Designing a minibinder against a cupin domain protein

The target is a cupin type-2 domain-containing protein from Actinomycetota.

Target sequence: MSDRWVVGNKADLDAVPMAGAGVEGVVKRVLVSPEQGWDGWVMRLFDLEPGGHTPRHGHDWPHINFVAAGSGVLYLDGEEHPLTPGSYAYVPSGHEHQFRADADAPLSFICIVPESGDY

Starting binder sequence: SEEDIRFTEEFVRAGEKEMDDSIRRFEEAKAAGDPDADDRFKADYLAAQRILYIGKRKLDAGLLSPEEAKNLKRYEKKFKKFAKFVRENVPFQS

Backbone model:
């Protein structure tokens, strides 16, 4: 089994535009995954354009978030929570949520999910 | 077990066929109005992705022969096309 570490930068990673109903202005990058031997989990970075947003939905896996840059709102179970750099969240399985960048600012956040949640 | 997986030409060819079959099954299920079509397609995607993770870890650990490394690269190329199709046809969930 490999015990190699990784230190990298998002500039060197594939930027994948997300598309579909309820998604606007979202780019995904996978930072660390089972590819590096970190089994069970995937650390993703989402970059939202100003006014960009994820779907408003719940799913059957939880995620952990950390805001790296920008500003926006996390909608969670009928409440809106302002997001600034350093904000963090735990969103349990089944809870309705949506990330939204402010109309005039981008939002950049980490999302850690179980491997089964990364598609 | 996953650690016993060998990246032979036959294994990779089977994986490529599974990705093609998955698309065919998805298209048939959608045409039939099957409400489980998206979920089964997602499961197929995750299974294919898991194989790629295993291969890349073995490559990084020096556990693949040169022929297996070549076959893994072939698998990854096919997987990227498959992943693109999945993204275009299954709703994104954050």
């Amino acid at each position: 089994m490999s015990d190699r570490w990784v230190v990298g930068n998002k500039a060197d990673l594939d930027a994948v535009p997300m598309a579909g109903a309820g998604v606007e202005g979202v780019v995904k990058r996978v930072l660390v995954s089972p590819e590096q031997g970190w089994d069970g989990w995937v650390m993703r970075l989402f970059d939202l354009e100003p006014g960009g947003h994820t779907p408003r939905h719940g799913h059957d896996w939880p995620h952990i978030n950390f805001v790296a840059a920008g500003s926006g709102v996390l909608y969670l179970d009928g409440e809106e929570h302002p997001l600034t750099p350093g904000s963090y969240a735990y969103v349990p399985s089944g809870h309705e949520h949506q990330f939204r960048a402010d109309a005039d600012a981008p939002l950049s956040f980490i999302c850690i999910v179980p491997e089964s949640g990364d598609y | 077990s996953e650690e016993d997986i060998r990246f032979t030409e036959e294994f990779v060819r089977a994986g490529e066929k599974e990705m093609d079959d998955s698309i065919r099954r998805f298209e048939e299920a959608k045409a039939a109005g099957d409400p489980d079509a998206d979920d089964r397609f997602k499961a197929d995607y995750l299974a294919a992705q898991r194989i790629l993770y295993i291969g890349k870890r073995k490559l990084d650990a020096g556990l693949l022969s040169p022929e297996e490394a070549k076959n893994l690269k072939r698998y990854e190329k096919k997987f990227k096309k498959f992943a693109k199709f999945v993204r275009e046809n299954v709703p994104f969930q954050s």

All structures and binding effects described here are computed predictions that would need to be confirmed by experiment.

The first design makes V86N in the binder's third helix, where the valine has no steady contact with the target. It is expected to be a stronger binder than the start and becomes the current lead. N86 only grazes target Y119, but binder Q49 gains a hydrogen bond to the backbone of target D118. The benefit may therefore be indirect, through a better fit around the target's C-terminus.

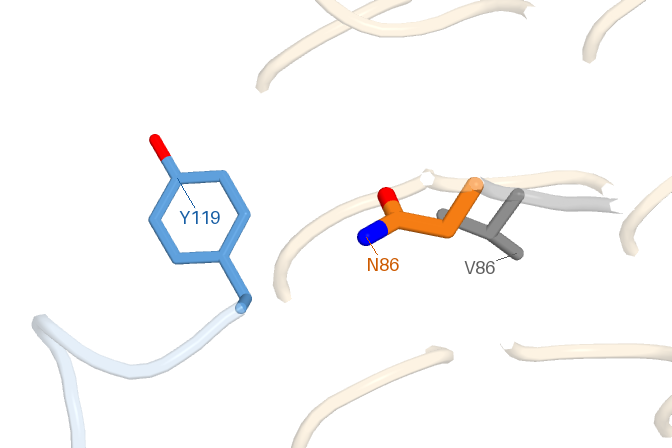
V86N beside target Y119, with the old side chain gray, the new one orange and target residues blue. Only one of the repeated predictions is pictured each time, with dashes for its possible hydrogen bonds; the discussion ignores those that don't recur across predictions.

The next design combines Y45F+L46I in the second helix, where Y45 rests against target Y119 and L46 against target S116. The calculation disfavors the pair. Both contacts survive and I46 also reaches Y119, but binder K42 loses a salt bridge to target D60. The missing hydroxyl or the beta-branched isoleucine, a poorer helix former than leucine, could be responsible.

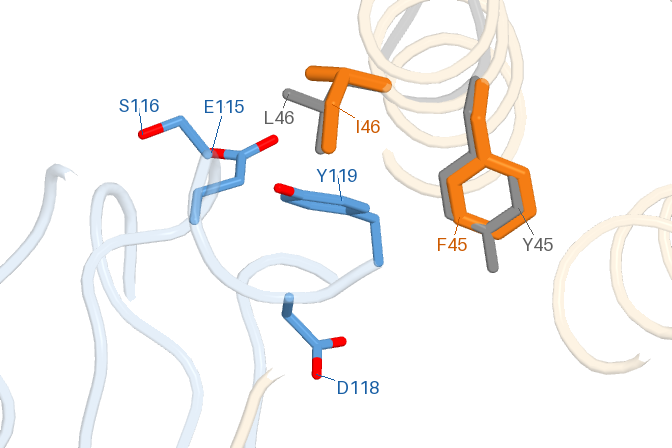
Y45F+L46I near target E115, S116, D118 and Y119.

Y45I+R50N replaces that same tyrosine along with a second-helix arginine that forms salt bridges to target D39 and E115. A much weaker binder is expected, and the model cannot place it reliably on the target. Removing both an aromatic contact and a charge suited to an acidic patch plausibly costs too much, though the two effects cannot be separated.

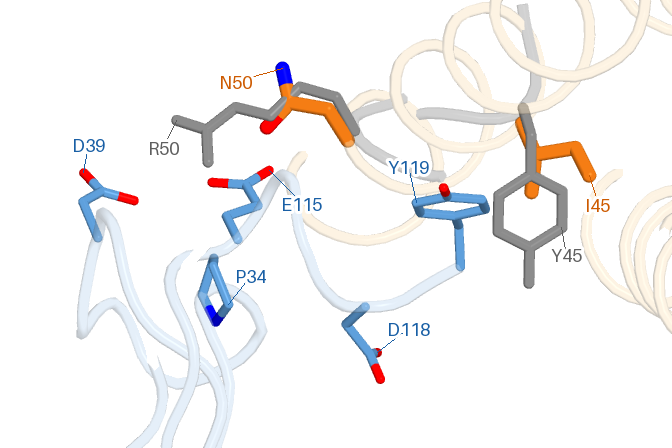
Y45I+R50N overlaid on the current lead's pose, near target D39, E115 and Y119.

Q49R changes the second-helix glutamine that hydrogen-bonds to the backbone of target D118. The calculation rates it level with the current lead, so Q49 stays. Arginine keeps that bond, adds one to the backbone of target E115 and forms a salt bridge with D118. Elsewhere, however, binder K42 loses its salt bridge and binder Q93 its hydrogen bond to target Y119, which may cancel the gains.

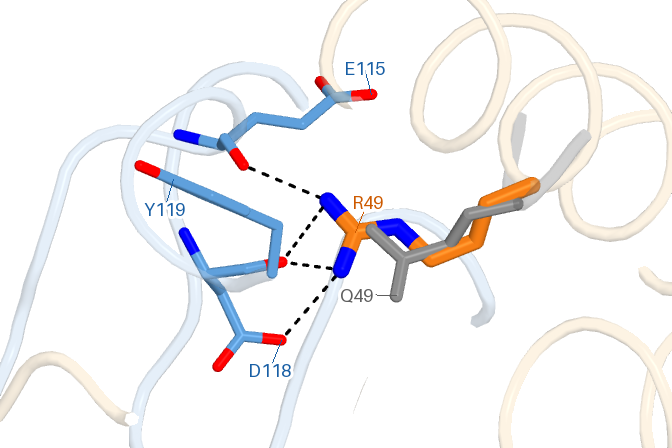
Q49R with target E115, D118 and Y119.

S94F alters the binder's last residue, at the tip of a loop. The serine touches target T54 and hydrogen-bonds to target H57, while its backbone bonds to H57, H59 and H63. Predicted binding is essentially unchanged, and the mutation is set aside. The ring meets target V26, F46, T54, P55, H57 and F109, but of those hydrogen bonds only the one to H59 remains. New hydrophobic contact seems to be traded for lost polar bonds.

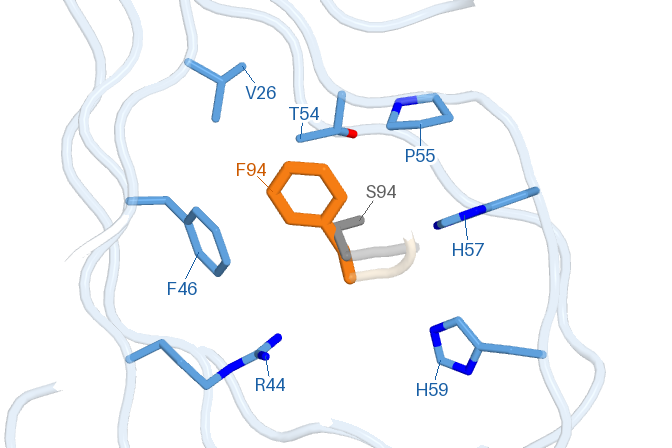
S94F among target V26, F46, T54, P55, H57 and H59.

In K42W, the residue replaced is a second-helix lysine that lies against target Y119 and pairs with target D60. The calculation strongly disfavors this design and finds no dependable binding arrangement. Tryptophan removes the charge and adds a broad, rigid ring, which may be too bulky for this spot.

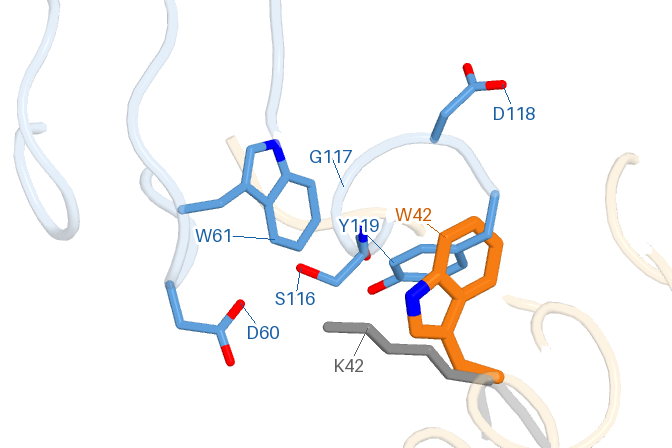
K42W overlaid on the current lead's pose, near target D60, W61 and Y119.

F92Q concerns the binder's terminal loop, where the phenylalanine nestles among target M18, V23, F46 and P55. The design is expected to be a weaker binder. Glutamine makes only glancing contacts, with target M18, A19, P55, H57 and Y119. A polar amide is probably a poor substitute for a ring that covers this hydrophobic patch.

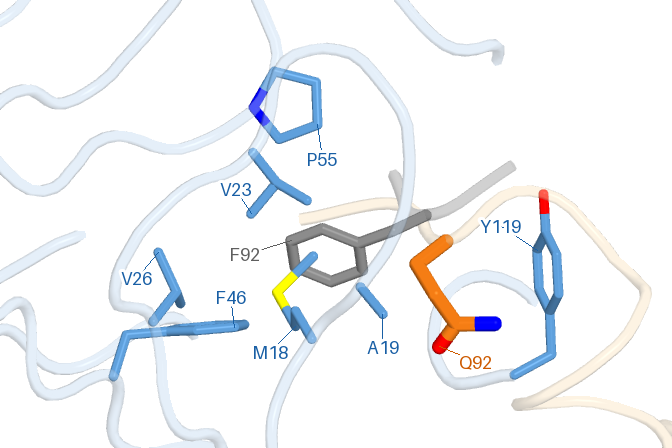
F92Q with target M18, A19, V23, F46 and P55.

K56E reverses the charge of a second-helix lysine that touches target E35 and forms a salt bridge with it. This mutation is disfavored by the calculation. The glutamate still lies against E35, so an attractive pair has become two neighboring negative charges, and repulsion is the likely cost.

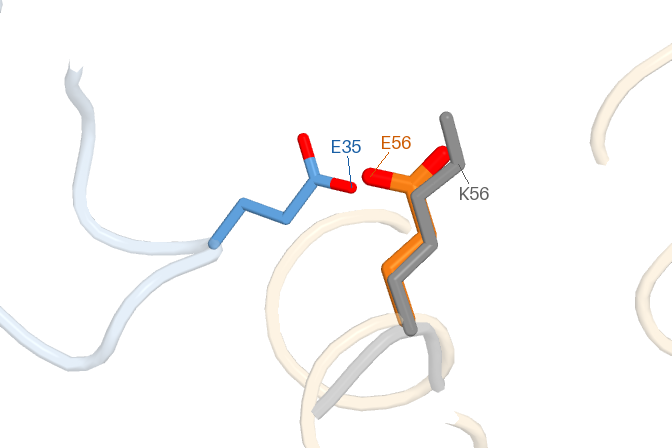
K56E beside target E35.

One helical turn earlier, Y53V replaces a tyrosine that spans target S33, P34, E35 and E115. A weaker binder is expected. Valine keeps P34 and E35 but no longer reaches S33 or E115, suggesting that this surface needs a large side chain to cover it.

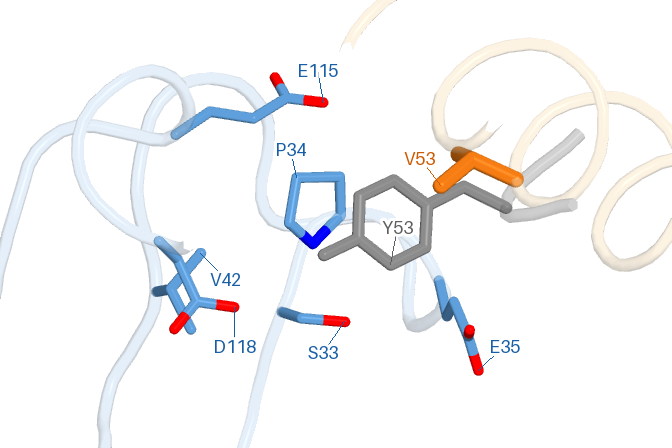
Y53V with target S33, P34, E35 and E115.

R50V+K58L changes the arginine paired with target D39 and E115, together with a second-helix lysine that has no steady target contact. The calculation disfavors it heavily, leaving its position on the target uncertain. The lost salt bridges are the likelier cause, since both designs that replace R50 fare this badly, although neither changes it alone.

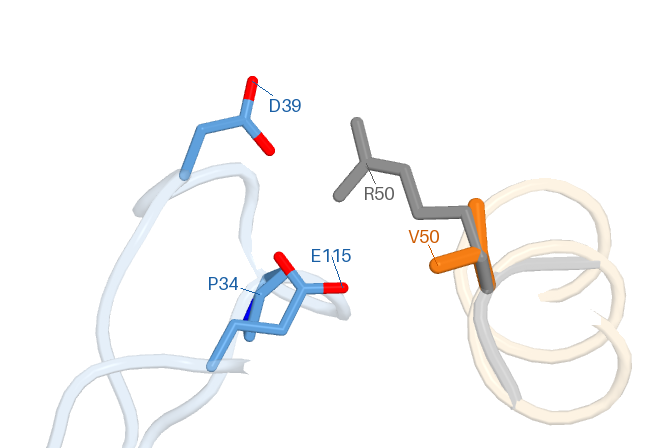
R50V overlaid on the current lead's pose, near target P34, D39 and E115.

In Y45I+R57N, the tyrosine against target Y119 is changed alongside another second-helix arginine. R57 touches target P34 and E35, hydrogen-bonds to the P34 backbone and forms a salt bridge with target D39. This design is expected to bind far more weakly, and no trustworthy complex emerges. Asparagine is short and uncharged, so it probably cannot stand in for arginine, but Y45I could also account for the result.

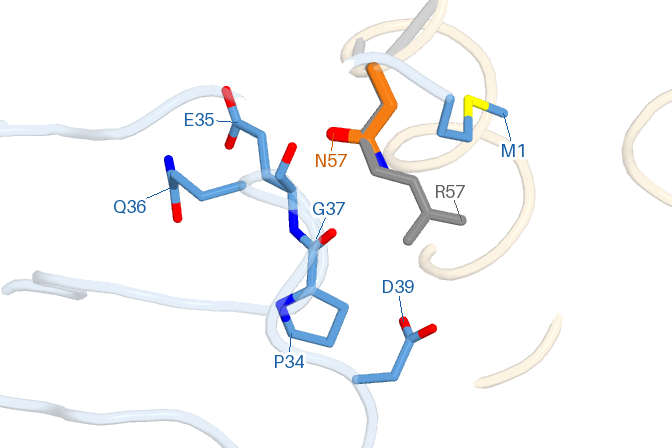
R57N overlaid on the current lead's pose, near target P34, E35 and D39.

Q93E modifies the loop glutamine that rests against target H57, H59 and W61 and hydrogen-bonds to target Y119. The calculation has no real preference, and the current lead stands. Glutamate, nearly identical in shape, keeps all of these contacts, although binder K42 loses its salt bridge. A negative charge at position 93 appears to be tolerated.

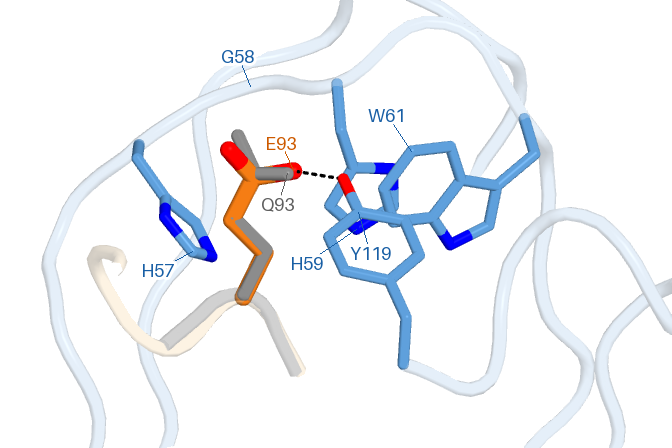
Q93E with target H57, H59, W61 and Y119.

S94L returns to the terminal serine, with its contact to target T54 and its bonds to the target histidines. The calculation favors this design, and it becomes the current lead, carrying V86N+S94L. Leucine settles among target F46, F99, F109 and C111, while its backbone hydrogen-bonds to target R44 and H57. It probably fills a hydrophobic pocket that serine leaves empty. Phenylalanine does not contact F99 or C111, so shape seems to matter as well as hydrophobicity.

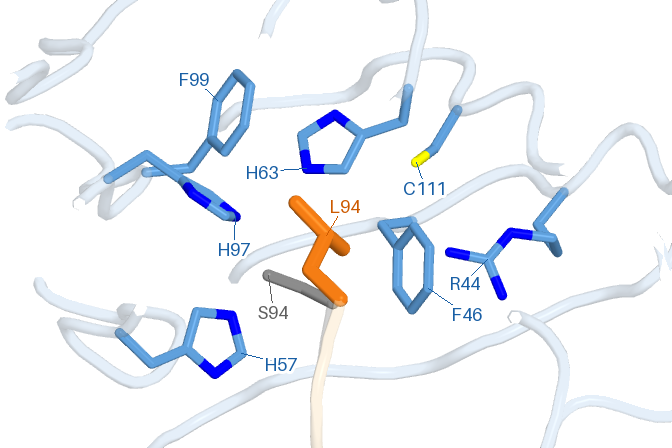
S94L among target R44, F46, H57, F99 and C111.

L94V shortens the leucine that now sits among target F46, F99, F109 and C111. The design is expected to bind about as well as the current lead, and leucine is retained. Valine touches target F46, T54 and F99, with backbone bonds to H57 and H59. Either branched aliphatic side chain seems to suit the pocket.

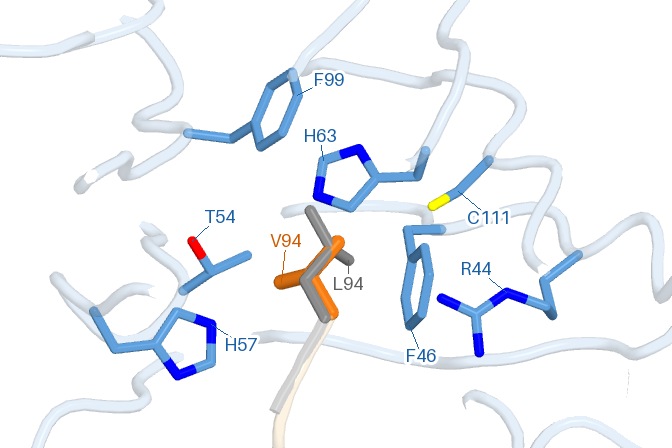
L94V with target F46, T54, H57, F99 and C111.

K42V revisits the second-helix lysine, which in the current lead touches target Y119 but has no salt bridge. Predicted binding hardly moves, so K42 stays. Valine keeps the Y119 contact, and binder N86 gains a hydrogen bond to that residue's backbone. The charge appears dispensable here, which points to bulk as the problem with tryptophan.

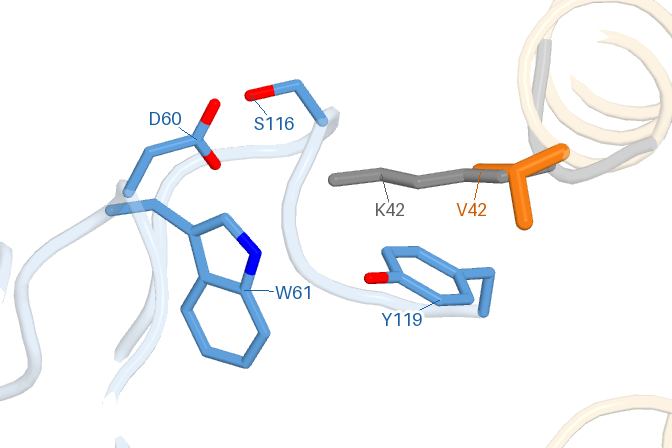
K42V near target D60, W61, S116 and Y119.

R57K swaps one positive residue for another, at an arginine that currently touches target E35 and pairs with target D39. The calculation disfavors the swap. Lysine preserves the salt bridge but loses the E35 contact, and binder E76 now lies close to the like-charged E35. Charge alone seems insufficient, perhaps because arginine's broad guanidinium group also helps seat the helix.

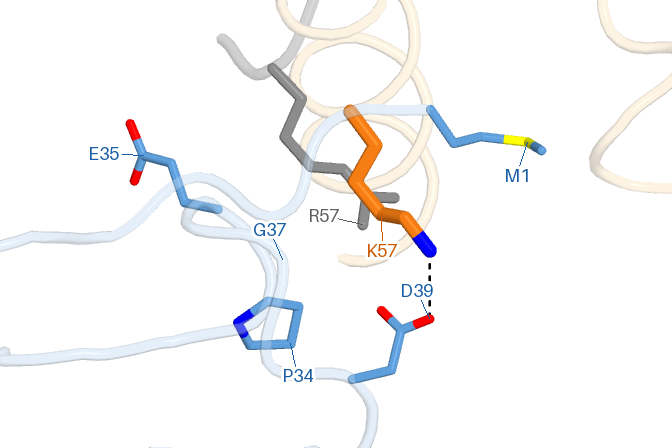
R57K with target P34, E35 and D39.

K42I puts isoleucine in place of the lysine against target Y119. It is neither favored nor disfavored, and it is not carried forward. Isoleucine maintains the Y119 contact, as valine does, supporting the idea that a moderate nonpolar surface is enough here.

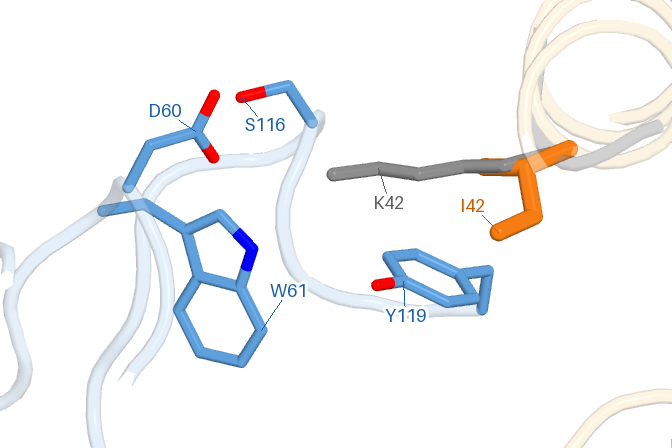
K42I near target D60, W61, S116 and Y119.

Y53W+Q93K changes the helical tyrosine spanning target S33, P34, E35 and E115, and the loop glutamine that touches target H57, H59 and W61 and bonds to Y119. The pair is expected to give a stronger binder and becomes the current lead. W53 keeps the tyrosine's contacts and extends to target V42. K93 still lies against H57, H59 and W61 but lacks the bond to Y119. The larger ring is a plausible source of the gain, consistent with the cost of valine there, but neither mutation is tested alone.

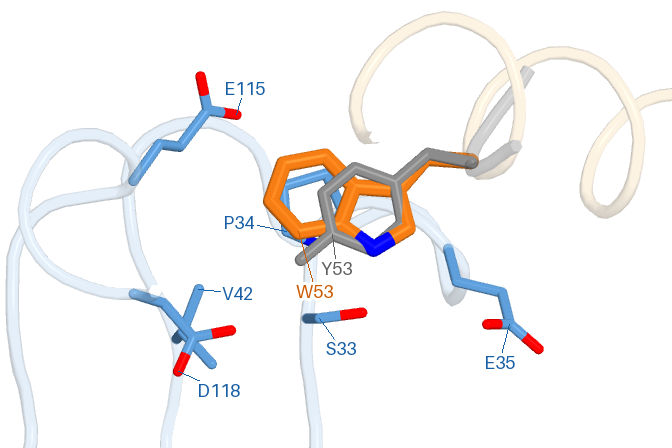
Y53W with target S33, P34, E35, V42 and E115.

This design, with Y53W+V86N+Q93K+S94L, is the best overall. It is expected to be a much stronger binder than the start, and its interface is predicted with confidence.

Final binder sequence: SEEDIRFTEEFVRAGEKEMDDSIRRFEEAKAAGDPDADDRFKADYLAAQRILWIGKRKLDAGLLSPEEAKNLKRYEKKFKKFAKFNRENVPFKL

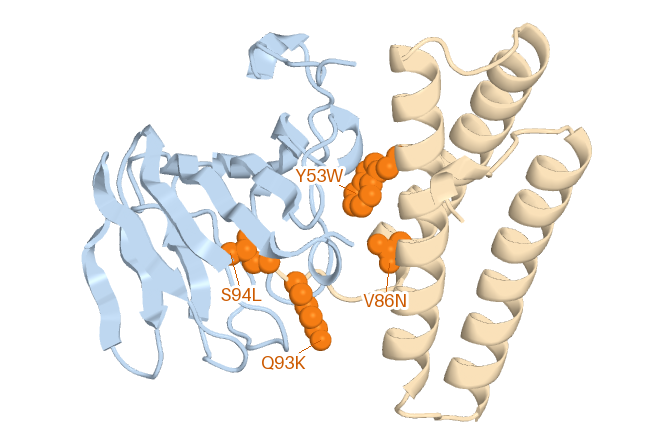
The final complex, with the target pale blue, the binder pale orange and side chains that differ from the start as orange spheres.

The predictions favor a binder that engages this target through both its second helix and its terminal loop. On the helix, they favor positive residues facing the acidic target surface: R50 toward D39 and E115, K56 toward E35, and arginine over lysine at position 57 toward D39. Position 53 calls for a large aromatic ring. Near the target's C-terminus, Y45 and L46 are best kept, position 49 accepts glutamine or arginine, and position 42 accepts lysine, valine or isoleucine. On the third helix, asparagine is preferred to valine at position 86.

In the loop, the predictions favor F92 on the hydrophobic patch around target M18 and V23, and leucine or valine at position 94 against target F46 and F99. Position 93 appears tolerant of different long polar side chains. They argue against a negative charge facing E35, a small residue at 53, glutamine at 92 and tryptophan at 42. Replacing Y45 or R50 also looks risky, although that evidence comes only from paired mutations.